Side-chain swaps in a nanobody against a NifU domain protein

The target is the NIF system FeS cluster assembly NifU C-terminal domain-containing protein.

Target sequence: MPELKDKITDRLNELRTFLQSDGGDLEIIAIEGKVVRLKLRGACGGCPHAAMTIKNGLERVLREEIDPEIVIERVI

Starting nanobody, numbered sequentially rather than by an antibody scheme: QVQLQESGGGLVQPGGSLRLSCAASGFIGNFSPSYWVRQAPEKGLEWVSTIIAGLGVTYYKDSVKGRFTVSRDNAKNTLYLQMNSLKPEDAAQYYCATEDFYSEDGTYYRGQGTQVTVSS

Folding the sequences together gives this model.
Amino acid sequence: MPELKDKITDRLNELRTFLQSDGGDLEIIAIEGKVVRLKLRGACGGCPHAAMTIKNGLERVLREEIDPEIVIERVI
Amino acid sequence: QVQLQESGGGLVQPGGSLRLSCAASGFIGNFSPSYWVRQAPEKGLEWVSTIIAGLGVTYYKDSVKGRFTVSRDNAKNTLYLQMNSLKPEDAAQYYCATEDFYSEDGTYYRGQGTQVTVSS
């Protein structure tokens, strides 16, 4: 599954660039099979609802473009 | 400081169309979730649609799916709701809203709304 990890990493790095232009960021903590552990950076600590909405949106992007079984686990 | 102003409401017949606009003053990030919500008389606030423009992701309440389309024009800092095949049950005061994901407070902003009336 090295190709899967590379696809996930590449796509998240593309999205990271856009997040950085908004003043936020994301950090990939680990990719283990189809489980992606990431941390959302910026002012997300004060808005857990928005952070969950963004995490669910990221998950949908990865599932639709790469693999429908991908799961994102947000690290606090 | 974000201020939101809805417009485009009005009276239409069943089956008609309206396009709502939501002009924003101030910064709204591409990854800040934005929403359309509505309130009919004697009812609570009801979620209609969500967009996260930076992800290209949209969500819709089941009863409007296929009839409503949410979009955002980043150059105009404006959110839209295209409403087609309108039904009497769609009549409501429509509000746009956004969550400021990038502030420490996570502030929620909502406009004053625009009225949509559907009658034969």

All structures and changes in binding described here are computed predictions, not laboratory measurements.

What does S103→Y do in the binder's CDR3, where serine only grazes the target's A43?

Prediction: The swap is tolerated, with no clear change in modelled binding, so the starting design remains the baseline, the best design so far. The variant cannot be placed reliably on the target, which leaves the tyrosine's contacts unknown.

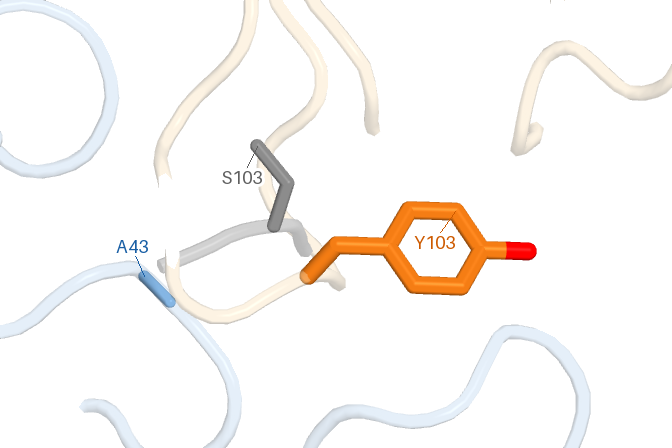
S103→Y beside target A43, with the old side chain in gray, the new one in orange and target residues in blue. Only one of the repeated predictions is pictured each time, with dashes for its possible hydrogen bonds; a bond that most other predictions lack is treated as absent in the text.

How does F101→H fare, replacing a CDR3 phenylalanine that rests against target L40, C44, A50, A51 and I54?

Prediction: This variant is less likely to bind, by the model, and F101 stays. No dependable structure emerges, but histidine's smaller, polar ring is probably a poor match for this largely nonpolar patch.

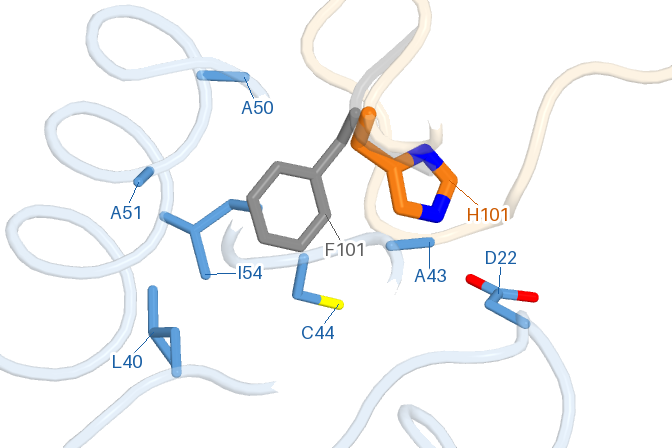
F101→H among target L40, C44, A50, A51 and I54.

The binder's V57, in CDR2, lies against R60 on a target helix. What comes of V57→D?

Prediction: The swap is predicted to weaken binding and is dropped. Aspartate could in principle pair with arginine, but the structure is too uncertain to show that. Valine may suit the hydrocarbon stretch of the arginine side chain better than a charged group does.

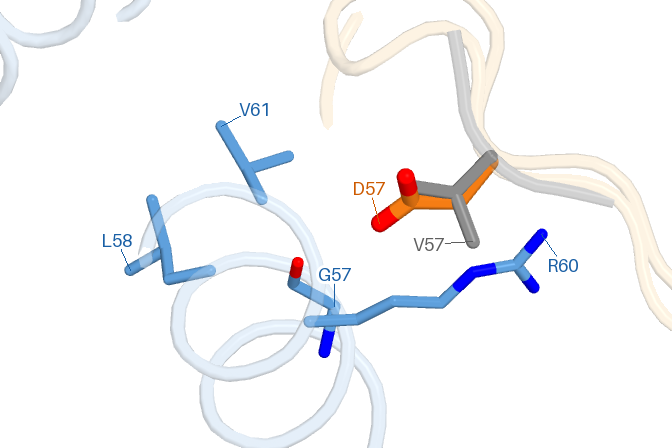
V57→D, laid onto the baseline's pose, near target G57, L58, R60 and V61.

What about Y102→E in CDR3, where tyrosine hydrogen-bonds to target D22 and lies along D22, G23 and G24?

Prediction: The change is expected to be damaging, and the baseline stands. Glutamate's position is unresolved. Plausibly, losing the ring uncovers the target's glycine loop, while the new negative charge repels D22.

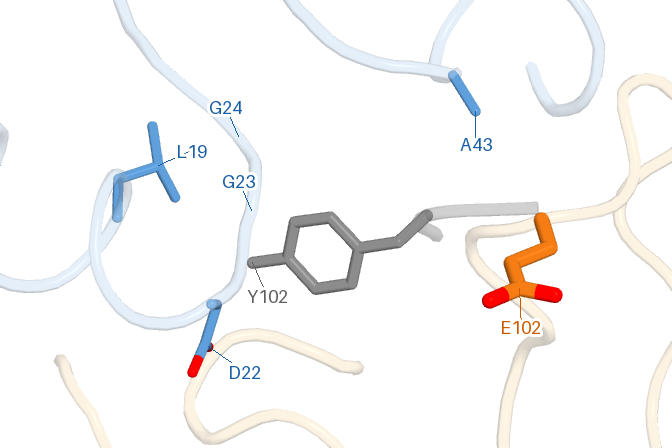
Y102→E, superimposed on the baseline's pose, near target L19, D22, G23 and G24.

Does E104→A matter, at a CDR3 glutamate that brushes target A43 and G46?

Prediction: By the model, the variant is about as likely to bind as the baseline, and it is not carried forward. Alanine makes only faint contact with target C44, G45 and G46, suggesting that neither side chain contributes much here.

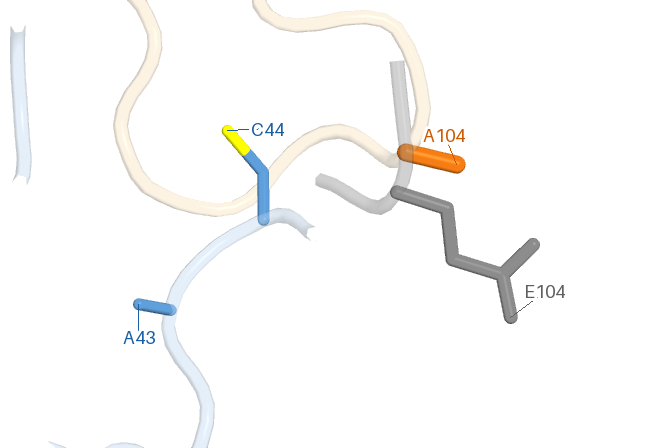
E104→A beside target A43 and C44.

In CDR1, F31 leans on the target's helical F18 and L19, and its backbone hydrogen-bonds to target D22. What follows from F31→H?

Prediction: Binding is predicted to weaken, so the swap is set aside. The model offers no trustworthy placement for the variant. A polar ring is probably less suited than phenylalanine to those oily neighbors.

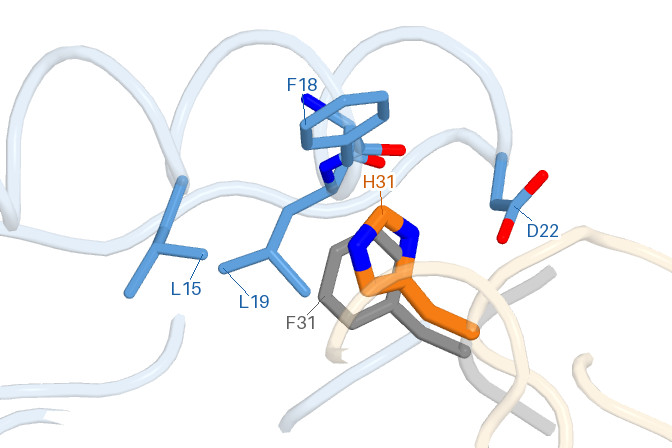
F31→H with target L15, F18, L19 and D22.

What happens with Y102→F, which removes the hydroxyl from the CDR3 tyrosine that bonds to target D22 and covers G23 and G24?

Prediction: The swap is predicted to strengthen binding, and this variant becomes the baseline. Phenylalanine gives up the hydrogen bond and sits against target L19, D22 and G24. Nonpolar contact with L19 may be worth more than the bond, since a hydroxyl must shed water to enter an interface.

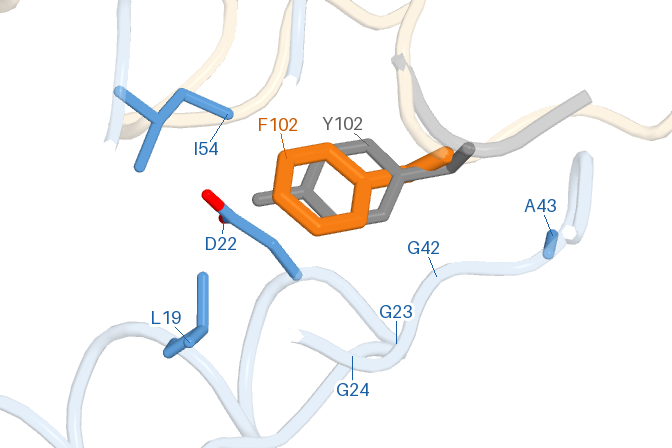
Y102→F near target L19, D22, G23 and G24.

In this baseline, the binder's F101 meets target R41, G42, C47, A50, A51 and I54. How does F101→V compare?

Prediction: Valine makes the nanobody less likely to bind, by the model, and is not kept. Its contacts cannot be read with confidence. Taken with the histidine variant, the result suggests that this site needs a side chain that is both large and nonpolar.

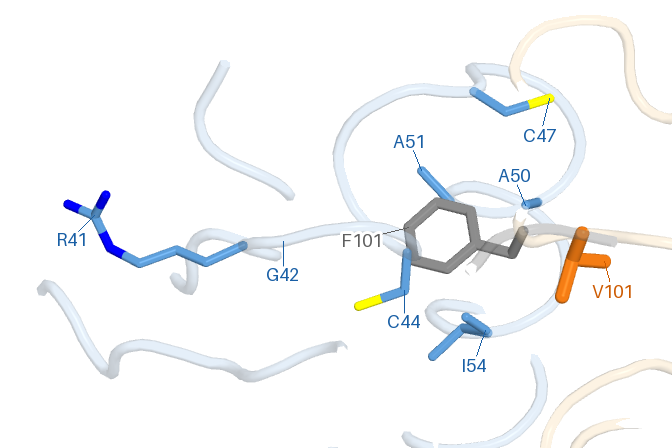
F101→V among target R41, G42, C47, A50, A51 and I54.

What is the effect of N30→L in CDR1, where asparagine engages target D22 through a backbone hydrogen bond?

Prediction: Leucine is predicted to be advantageous and joins F102 in the baseline. The backbone bond persists. Elsewhere, binder Y35 gains packing and a hydrogen bond with target H49, and binder F102 reaches target G23. Leucine adds no contact of its own, so the benefit may be indirect, through how the loop settles.

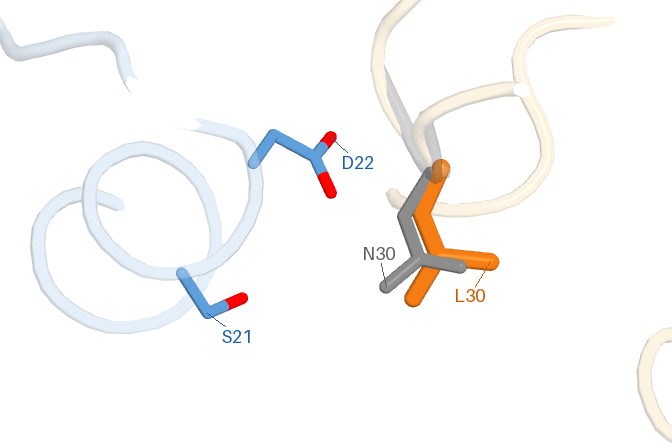
N30→L beside target S21 and D22.

The CDR2 residue L55 nestles among the target's helical L15, G57, L58 and V61. What does L55→V bring?

Prediction: Modelled binding weakens, and leucine stays. Valine touches the same target residues, but CDR1 contacts shift: binder L30 gains target F18 and binder F31 gains target I54 and L58, while binder P33 loses target A50, T53 and I54. The shorter side chain may reach its partners only at the expense of packing elsewhere.

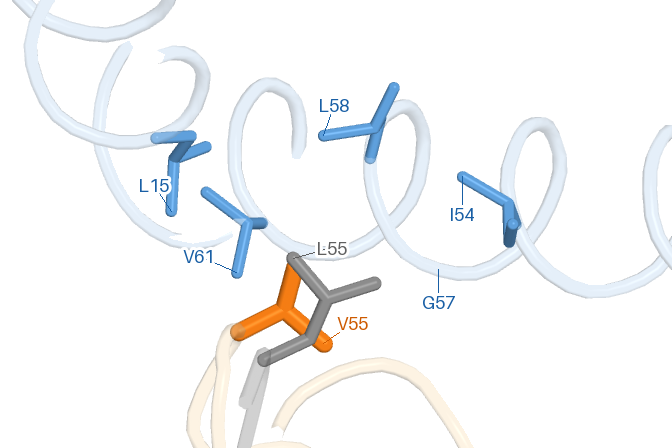
L55→V among target L15, I54, G57, L58 and V61.

With L30 and F102 in place, how does F31→H fare? The binder's phenylalanine now contacts target L15, F18 and L19 and keeps its backbone bond to D22.

Prediction: The variant is far less likely to bind, by the model, and is discarded. Once more its placement is uncertain. The changes around it apparently do nothing to make this hydrophobic helix surface accept a polar ring.

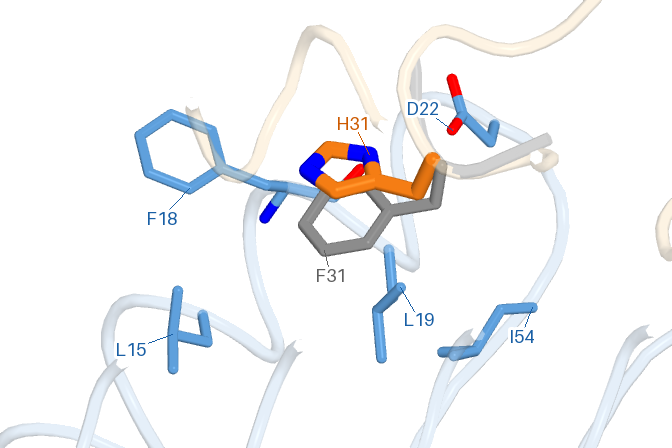
F31→H near target L15, F18, L19, D22 and I54.

And F31→M, which puts a flexible chain in place of that same CDR1 ring against target L15, F18 and L19?

Prediction: Methionine is predicted to strengthen binding and enters the baseline. It keeps target F18, L19 and the backbone bond to D22, though not L15. Binder L30 gains contact with target F18, while binder Y35 loses its hydrogen bond to target H49. A pliable nonpolar chain may let positions 30 and 31 fit the helix together.

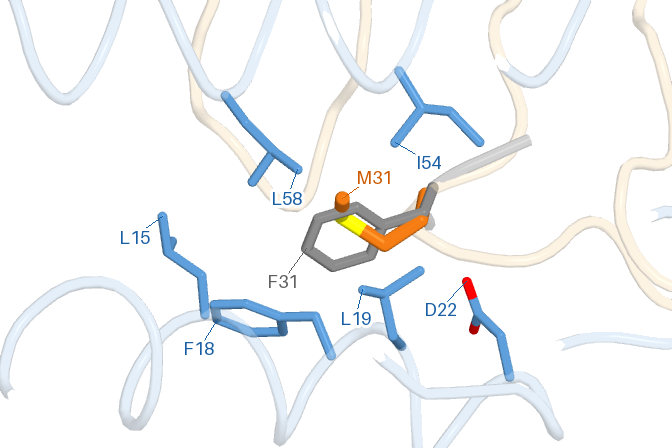
F31→M with target L15, F18, L19, D22, I54 and L58.

What does F102→Y do, returning the hydroxyl to the CDR3 ring that rests on target L19, D22 and G24?

Prediction: The swap is predicted to be damaging, so F102 remains. Tyrosine only skims target D22. Other contacts appear without making up the loss: binder Y35 bonds to target H49, binder E99 bonds to the backbone of target A50, and binder F101 meets target A43. The hydroxyl seems to keep the ring from seating well.

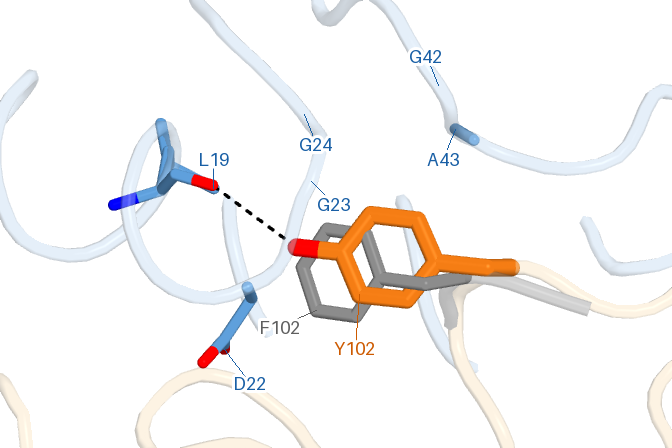
F102→Y near target L19, D22, G23 and G24.

The binder's M31 lies on target F18 and L19, with its backbone bonded to D22. How does M31→Y turn out?

Prediction: Binding is predicted to weaken sharply, and methionine is retained. Tyrosine holds the same contacts, but binder L30 loses target F18 and binder L55 loses target L15. A rigid ring with a polar tip may displace its neighbors, although these contacts only partly explain so large a drop.

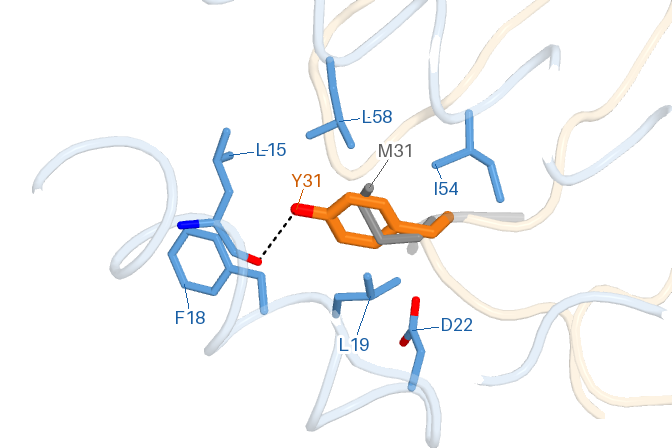
M31→Y among target L15, F18, L19, D22, I54 and L58.

What comes of G54→K in CDR2, where glycine makes only glancing contact with target F18?

Prediction: By the model, this variant is less likely to bind, and the baseline is unchanged. Lysine does settle against target F18, but binder L30 loses that residue and binder L55 parts from target L15. The added side chain may crowd out better hydrophobic contacts or alter a turn that favors glycine.

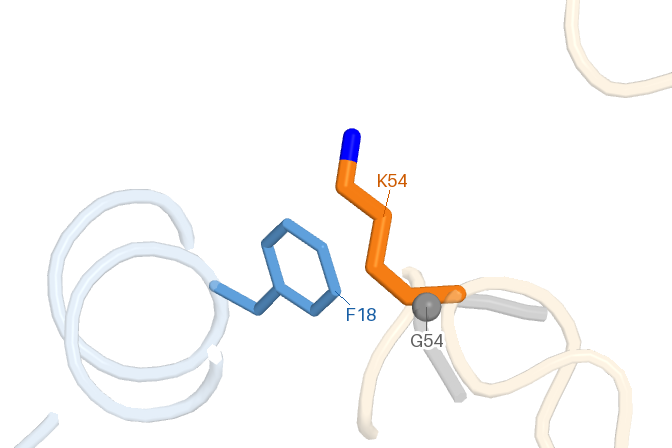
G54→K beside target F18.

Further along CDR2, Y59 sits against target R60. What is the result of Y59→W?

Prediction: The nanobody becomes more likely to bind, by the model, and W59 is carried into the baseline. Tryptophan lies on target N56 and G57 instead, and binder I52 gains contact with target I54. The broader ring probably covers the helix surface that the target's glycine leaves open.

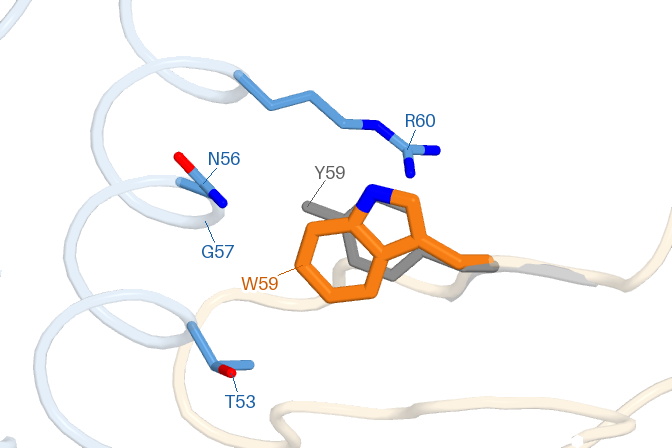
Y59→W near target T53, N56, G57 and R60.

How does L55→V fare alongside M31 and W59, with the CDR2 leucine still touching target L15, G57, L58 and V61?

Prediction: The swap is again predicted to weaken binding and is not adopted. Valine retains only target V61, and binder I52 loses target I54. The two valine variants differ in their contacts, but both suggest that leucine's extra reach matters.

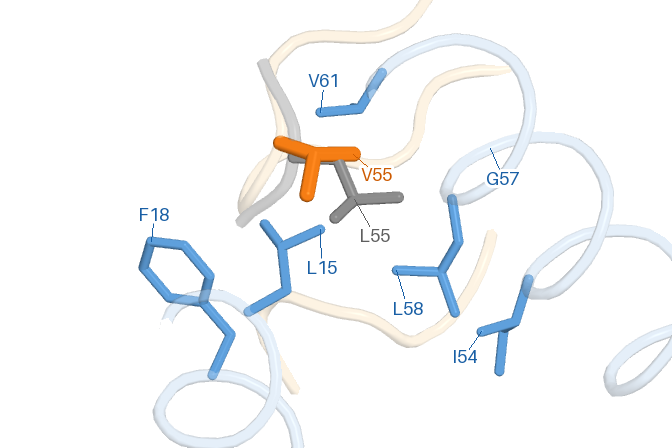
L55→V with target L15, F18, I54, G57, L58 and V61.

In CDR3, E99 hydrogen-bonds to target H49 and rests against H49 and A50. What does E99→K do?

Prediction: The charge reversal is predicted to be severely damaging, and glutamate stays. Lysine loses those contacts and touches target C47 instead. Glutamate can accept a hydrogen bond from histidine, whereas charged lysine cannot and would be repelled if the histidine were protonated, which may explain the loss.

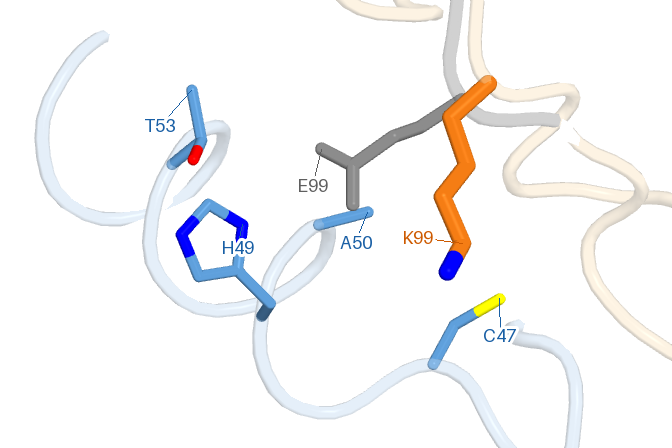
E99→K near target C47, H49, A50 and T53.

The best design overall carries N30→L + F31→M + Y59→W + Y102→F. By the model it is far more likely to bind than the start, and its interface is predicted with moderate confidence.

Final sequence: QVQLQESGGGLVQPGGSLRLSCAASGFIGLMSPSYWVRQAPEKGLEWVSTIIAGLGVTWYKDSVKGRFTVSRDNAKNTLYLQMNSLKPEDAAQYYCATEDFFSEDGTYYRGQGTQVTVSS

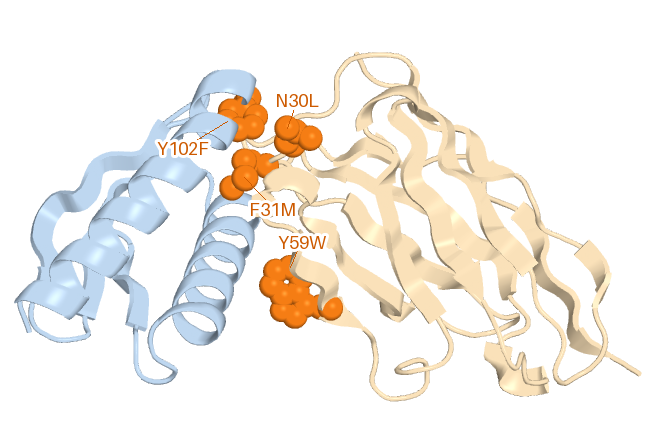
The whole final complex, with the target in pale blue, the binder in pale orange and the side chains that differ from the start as orange spheres.

What does this target want from a binder?

The predictions favor a mostly nonpolar surface with a few polar anchors. Around the target's F18, L19 and D22, they prefer leucine at binder position 30, flexible methionine at 31 and phenylalanine at 102. They favor another phenylalanine at 101, against target L40, A50, A51 and I54. In CDR2, they prefer leucine at 55, long enough to span target L15, L58 and V61, with valine at 57 against target R60 and broad tryptophan at 59 over target N56 and G57. The modelled polar anchors are binder E99, bonded to target H49, and backbone hydrogen bonds from binder L30 and M31 to target D22 and from binder T58 to target R60.

On the binder, the predictions disfavor polar rings at 31, 101 and 102, smaller valine at 55 and 101, acidic side chains at 57 and 102, and lysine at 54 and 99. The swaps tried at 103 and 104, on the rim, make little predicted difference. An extra hydrogen bond is an unreliable guide here, since modelled binding can strengthen as one is lost and weaken as others form.